A nanobody against a DUF4258 domain-containing protein

The surface this nanobody covers is a patch of largely hydrophobic strands, bordered by loops and by helices carrying aromatic and basic side chains. The target is a DUF4258 domain-containing protein from the Microgenomates group, possibly a single domain of it. All structures and outcomes here are computed predictions, and no binding has been measured.

Target sequence: MKIIYTKHAEEKLGTKEAKKFRITKSKIEIITKKPITQENLATGLVRAFGLVDEFRSLCIVYKKENGKIKIITFFPAEKGRYENKILS

Starting nanobody: QVQLQESGGGLVQAGGSLRLSCAASGYTFDEYLSGWYRQAPGKEREFVAAIVLENITAYADSVKGRFTISRDNAKNTVYLQMNSLKPEDTAVYYCAADDLRLFGEDYWGQGTQVTVSS

The two are predicted to dock like this:
């Protein structure tokens, strides 16, 4: 399944926050394909959550349509920050 | 805090059009999901349309091609243009917002009645 990125997501990869957490397209794509959990926000619109490693987590919002995945945005954080909100 | 105020509901004949508005106050964020839901009497609330950023949209199958969601960031307002209305579209329409950074926190408007007569 083809993964493409919005202009917003591409620009966000260049931000200080993304660089601080060393977020790459590879990490985004791994978690998109194998999330710990995911939530359907609307038809074809998904919020996925996963771990980058033992210290970092990543939340990804994407749209699934016509056999493609379009990455809209993502939010890295230290492990634990999102898990309590998402999994509780 | 985020507040959502809906307007534009009313009575319209089948085949007619209405435009709903949802004014947001308390913040302006690039990264929130805006949406419309509706609930007819005796039915569960159902998804109608959503928009994220300015141009990434999703629609329920029952409204595709008839309804259009859009957003005016300068006015911090979300619209639902409803064309070719049917009696089955009769419901209370709710505006909703999800700050994508704040999981599990949804904001809802009070609802506006749309009634489509035969």
């Amino acid at each position: 399944m083809k993964i493409i990125y919005t202009k917003h997501a591409e620009e966000k990869l260049g931000t200080k926050e993304a660089k601080k957490f060393r977020i790459t397209k590879s990490k985004i794509e791994i978690i998109t394909k194998k999330p710990i959990t995911q939530e359907n926000l609307a038809t074809g619109l998904v919020r996925a959550f996963g771990l980058v490693d033992e210290f970092r987590s990543l939340c990804i919002v994407y749209k699934k349509e016509n056999g493609k995945i379009k990455i809209i945005t993502f939010f890295p954080a230290e492990k634990g920050r999102y898990e309590n909100k998402i999994l509780s | 805090q985020v507040q959502l105020q809906e307007s534009g509901g009313g009575l319209v004949q089948a085949g007619g059009s209405l435009r709903l508005s949802c004014a947001a106050s308390g913040y302006t964020f690039d990264e929130y999901l805006s949406g419309w839901y509706r609930q007819a009497p005796g039915k569960e609330r159902e998804f109608v349309a959503a928009i994220v950023l300015e141009n990434i949209t999703a629609y329920a199958d029952s409204v595709k091609g008839r309804f259009t969601i859009s957003r005016d960031n300068a006015k911090n307002t979300v619209y639902l243009q409803m064309n070719s209305l049917k009696p089955e579209d009769t419901a209370v329409y709710y505006c909703a917002a999800d700050d994508l950074r704040l999981f599990g926190e949804d904001y809802w408007g009070q609802g506006t009645q749309v009634t489509v007569s035969s």

Numbering is sequential along each chain and follows no antibody scheme. Each variant is built on and compared with the template, the best design so far. Replacements are always in the binder.

Variant 1. Leu100 to Lys and Phe103 to Ile, both in CDR3, make the modelled interface much worse. In the template, Leu100 rests on the target's Val61 and Phe75, and Phe103 on its Arg47, Tyr82 and Ile86. The variant has no reliable placement. Burying a charge on a hydrophobic patch is a plausible cause, though either replacement could be responsible.

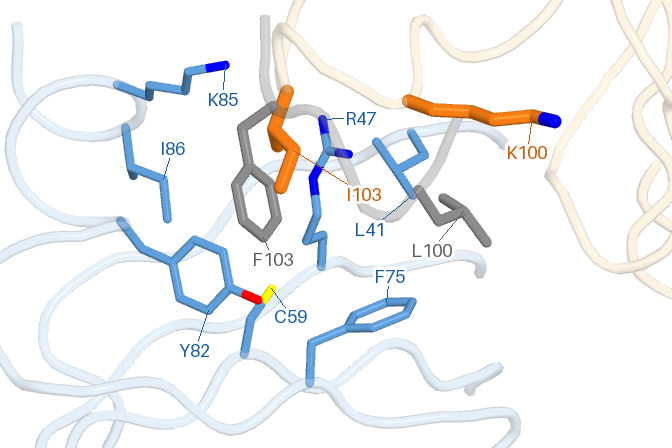
Leu100 to Lys and Phe103 to Ile, laid onto the template's pose near target Arg47, Phe75 and Tyr82, with old side chains gray, new ones orange and target residues blue. The close-ups each come from a single predicted structure, whose polar contacts are dashed; the description keeps to bonds found in a majority of the models.

Variant 2. With Ile56 to Leu in CDR2 and Leu100 to Trp, predicted affinity falls sharply. Ile56 ordinarily lies against target Ile72, but the new contacts cannot be read because the pose is uncertain. Tryptophan may be too bulky for the space leucine fills.

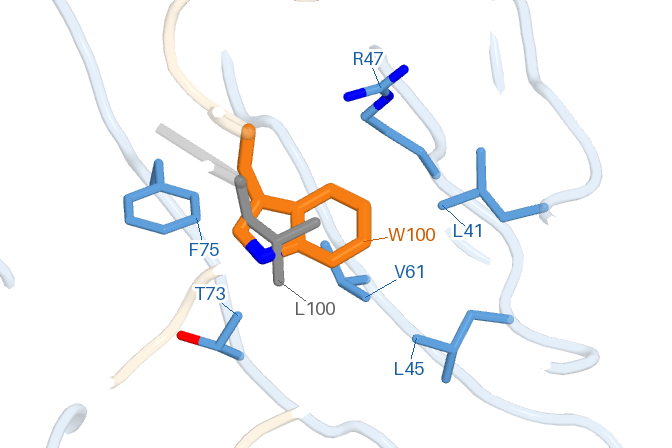
Leu100 to Trp among target Leu41, Val61 and Phe75.

Variant 3. Leu100 to Val with Arg101 to Ile causes a large deterioration in the modelled interface. Both original CDR3 residues lean on target Phe75, and without them no convincing complex emerges. The shorter, beta-branched side chains may not reach that ring.

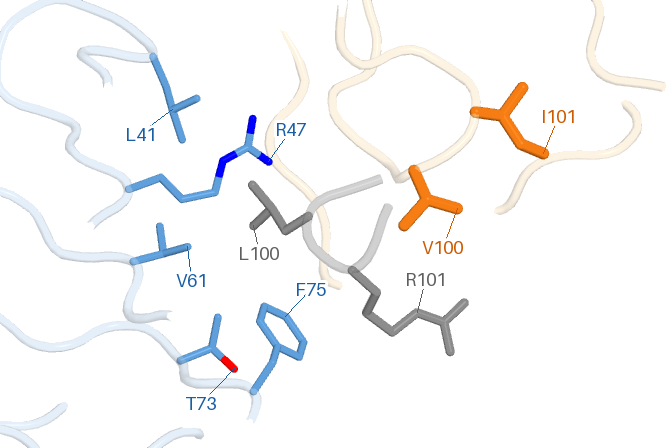
Leu100 to Val and Arg101 to Ile, laid onto the template's pose by target Val61 and Phe75.

Variant 4. Val52 to Ala in CDR2 and Phe103 to Tyr leave predicted affinity about level. Alanine gives up most of valine's contact with target Ile72. Tyrosine keeps target Tyr82 but trades Arg47 and Ile86 for Arg81, while the binder's Glu54 picks up target Thr6 and Lys7. Gains and losses seem to cancel, and the starting design remains the template.

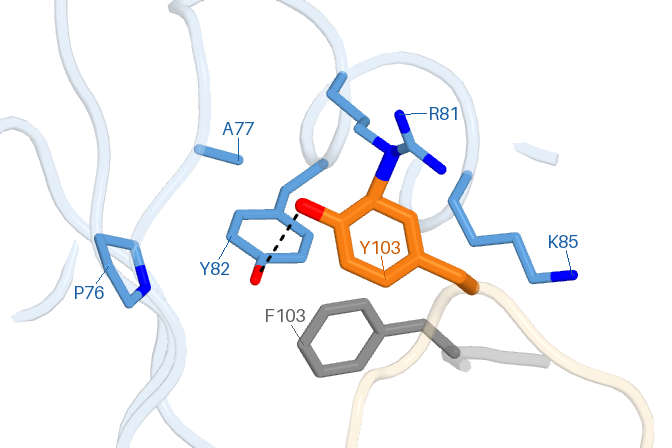
Phe103 to Tyr near target Arg81, Tyr82 and Lys85, with the old binder laid onto the new pose.

Variant 5. Leu100 to Ser and Leu102 to Tyr give much lower predicted affinity, and no dependable pose. Leu102 only grazes target Lys85 in the template, so I suspect position 100, where a small polar serine would cover little of the target's Val61 and Phe75.

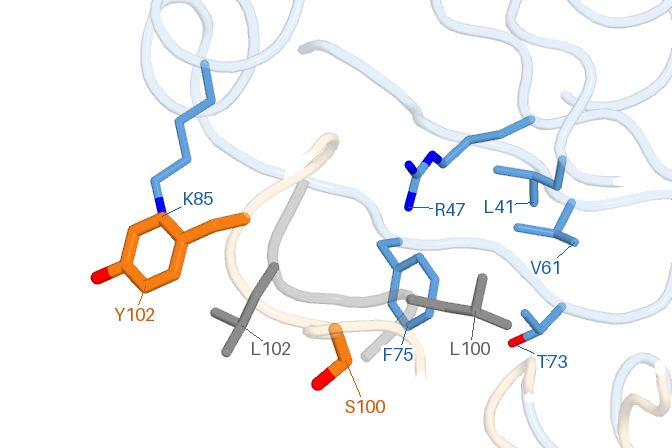
Leu100 to Ser and Leu102 to Tyr, laid onto the template's pose near target Val61, Phe75 and Lys85.

Variant 6. After Leu53 to Phe and Ile56 to Val, both in CDR2, the modelled interface deteriorates. Phenylalanine keeps leucine's contacts with target His8 and Ile72 and adds Thr73, while valine still meets Ile72. No partner is lost, so the contacts do not explain the decline.

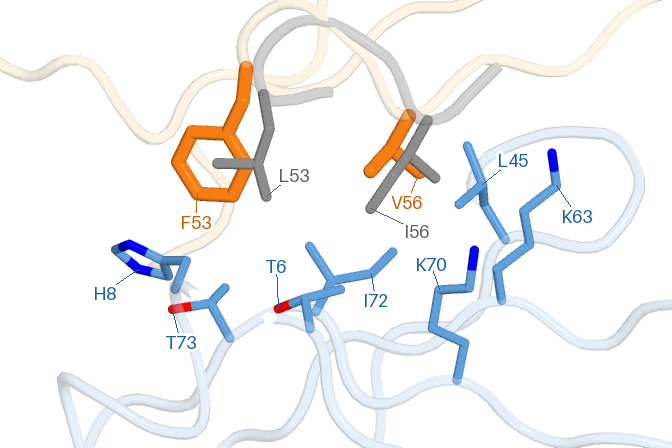
Leu53 to Phe and Ile56 to Val around target His8, Ile72 and Thr73.

Variant 7. Asp98 to Gln and Phe103 to Pro, both in CDR3, raise predicted affinity. Position 98 gives up a salt bridge with target Arg47 and settles against Leu41. Proline retains target Arg47 and Ile86 and exchanges Tyr82 for Lys85. Its ring offers a compact nonpolar surface and may steady the loop, although the two effects cannot be separated. Both replacements enter the template.

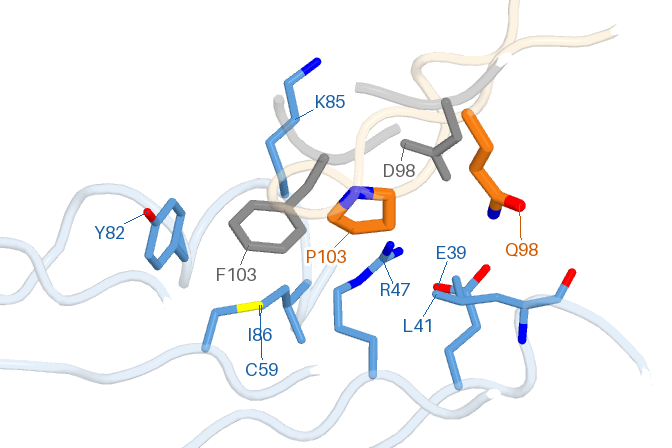
Asp98 to Gln and Phe103 to Pro with target Leu41, Arg47, Lys85 and Ile86.

Variant 8. Leu33 to Tyr in CDR1 and Arg101 to Met leave the modelled interface far poorer. Tyrosine keeps the contact with target Leu41 and adds a hydrogen bond to its backbone. Methionine holds on to target Phe75 and Tyr82, gains Cys59 and a backbone hydrogen bond with Arg47, and removes a positive charge near Arg81. All this looks favorable, so the loss goes unexplained.

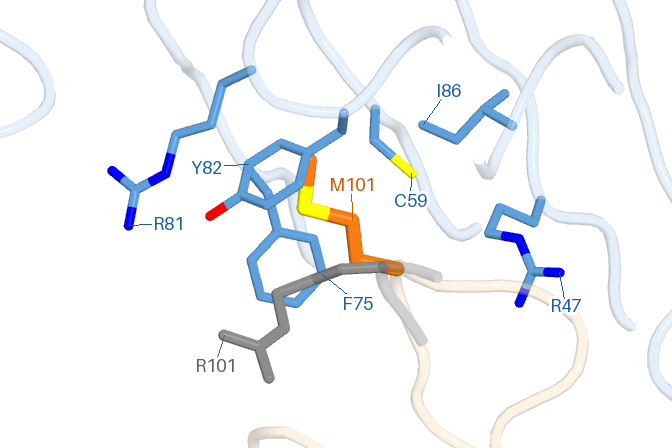
Arg101 to Met beside target Cys59, Phe75, Arg81 and Tyr82.

Variant 9. Predicted affinity drops steeply with Leu53 to Met and Leu100 to Ala, and the binder's position becomes uncertain. In the template, Leu53 covers target His8 and Ile72, while Leu100 covers Val61 and Phe75 and makes a backbone hydrogen bond with Arg47. Alanine could in principle keep that bond, but would probably leave a cavity.

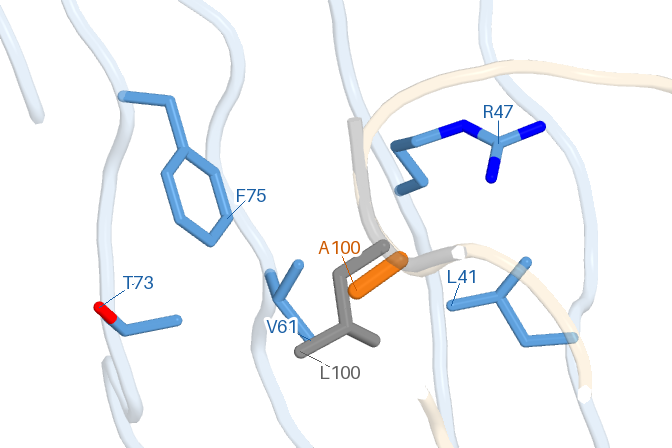
Leu100 to Ala near target Arg47, Val61 and Phe75.

Variant 10. Tyr59 to Arg in CDR2 and Leu100 to Phe make no appreciable difference to the modelled interface. Either side chain at 59 only brushes target Thr43. Phenylalanine preserves leucine's contacts and adds target Leu41, while the binder's Asp99 loses its backbone hydrogen bond with target Arg47. Position 100 apparently accepts another hydrophobe of fairly similar size, but the template stays unchanged.

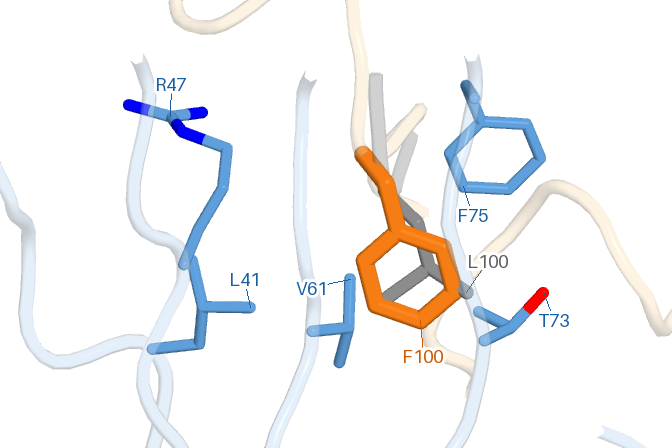
Leu100 to Phe among target Leu41, Val61 and Phe75.

Variant 11. Leu33 to Pro with Gln98 to Asn lowers predicted affinity greatly. Both original residues touch target Leu41, and the variant yields no trustworthy pose. Proline may distort the end of CDR1, and asparagine may be too short to maintain the contact.

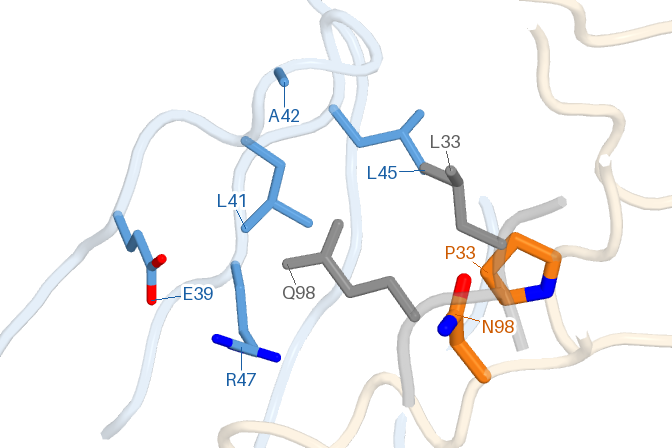
Leu33 to Pro and Gln98 to Asn near target Glu39, Leu41 and Ala42.

Variant 12. With Leu33 to Glu and Leu102 to Ile, the modelled interface improves. Where leucine met only target Leu41, glutamate also lies along Ala42 and Thr43, hydrogen bonding to both backbones and to the threonine side chain. A carboxylate suits such exposed loop donors. Isoleucine keeps target Tyr82 and adds Lys85, so it may contribute too. Despite a lost backbone hydrogen bond between binder Thr57 and target Lys63, this becomes the template.

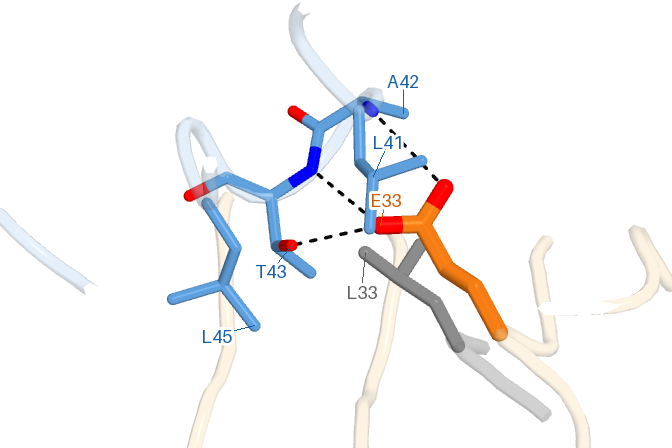
Leu33 to Glu alongside target Leu41, Ala42 and Thr43.

Variant 13. Val52 to Ile and Pro103 to Asp bring a marked fall in predicted affinity. Isoleucine keeps target Leu45 but swaps Thr43 for Ile72. Aspartate leaves proline's site on target Glu39, Arg47 and Ile86 for Tyr82 and a salt bridge with Arg81. The binder's Glu33 also loses target Leu41 and Ala42, suggesting a shift that the new charge pair cannot repay.

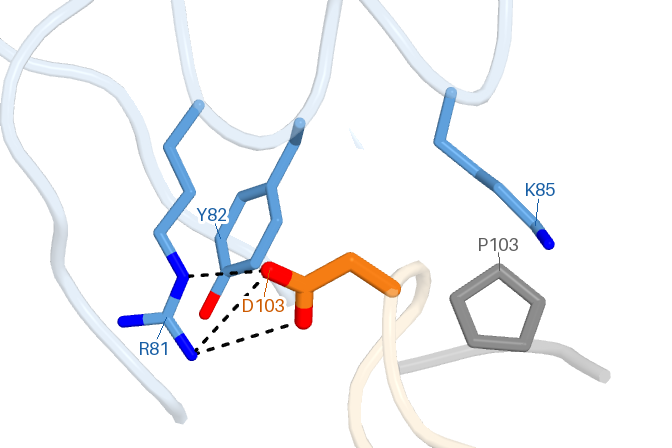
Pro103 to Asp by target Arg81, Tyr82 and Lys85, with the old binder laid onto the new pose.

Variant 14. The modelled interface deteriorates badly with Glu33 to Asp and Arg101 to Asn. Aspartate, one methylene shorter, loses the hydrogen bonds to the target loop and scarcely reaches Thr43. Asparagine keeps target Phe75 but drops Tyr82. Reach probably matters at both positions.

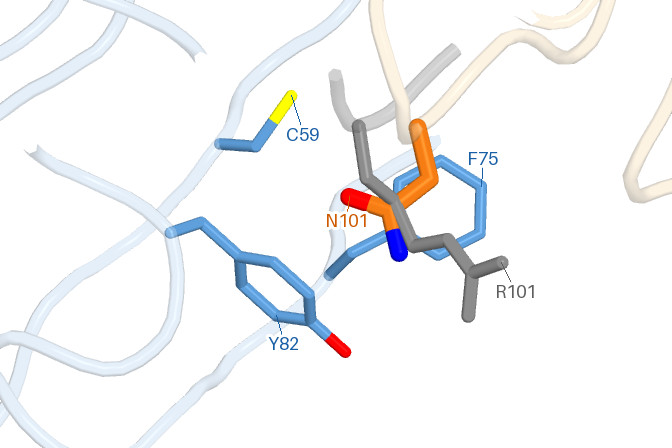
Arg101 to Asn near target Cys59, Phe75 and Tyr82.

Variant 15. Val52 to Ala and Glu54 to Leu, both in CDR2, give higher predicted affinity. Alanine largely withdraws from target Thr43 and Leu45. Leucine rests on target Thr6, where glutamate had no stable partner, and the binder's Leu53 gains target Thr73. The smaller residue at 52 may let the more hydrophobic loop tip settle, though neither replacement is tested alone. Both are carried forward.

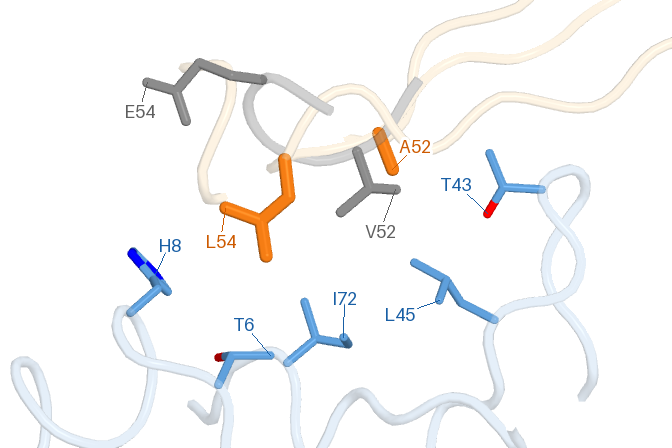
Val52 to Ala and Glu54 to Leu with target Thr6, Thr43 and Leu45.

Variant 16. Tyr32 to Phe in CDR1 and Gln98 to Glu send predicted affinity far lower, with no credible pose. In the template, Tyr32 has no persistent target contact, and Gln98 only skims target Glu39, Leu41 and Arg47. Repulsion from Glu39 is possible, but the starting design tolerates aspartate at 98, so the cause is unclear.

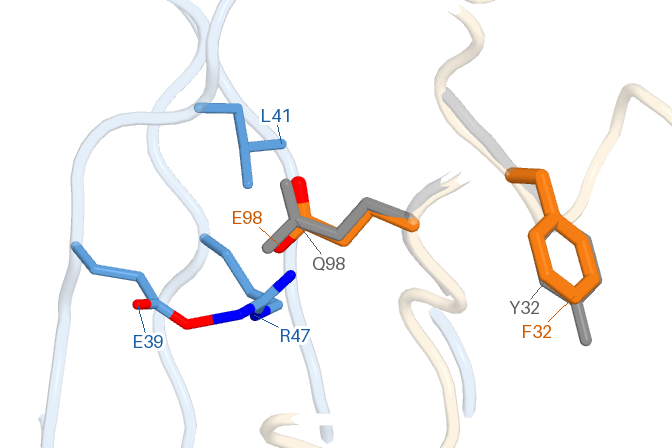
Tyr32 to Phe and Gln98 to Glu, laid onto the template's pose near target Glu39, Leu41 and Arg47.

The best design overall is variant 15, with a confidently modelled interface and much higher predicted affinity than the start. It carries Leu33 to Glu, Val52 to Ala, Glu54 to Leu, Asp98 to Gln, Leu102 to Ile and Phe103 to Pro.

Final nanobody: QVQLQESGGGLVQAGGSLRLSCAASGYTFDEYESGWYRQAPGKEREFVAAIALLNITAYADSVKGRFTISRDNAKNTVYLQMNSLKPEDTAVYYCAAQDLRIPGEDYWGQGTQVTVSS

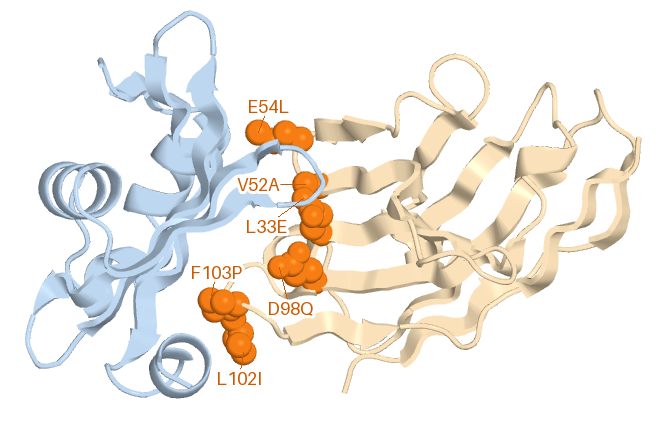
The final complex, with the target pale blue, the binder pale orange and side chains that differ from the start as orange spheres.

So what does this target want? With the caveat that every replacement comes paired with another, the predictions favor leucine or phenylalanine at binder position 100, over target Phe75. Next to it they favor Arg101 spanning target Phe75 and Tyr82, Ile102 against Tyr82 and Lys85, and a compact Pro103 on Glu39, Arg47 and Ile86, with glutamine retained at 98. Position 33 does best with glutamate, which is long enough to hydrogen bond to the target's Ala42 and Thr43. In CDR2, the preference is for a small Ala52 and aliphatic Leu53, Leu54 and Ile56, covering target Thr6, His8, Leu45, Ile72 and Thr73.

The predictions argue against small, polar or very bulky residues at 100, shortening Glu33, replacing Arg101, and putting aspartate at 103. A new salt bridge or hydrogen bond is not enough by itself, since variants that gain one can still have much lower predicted affinity.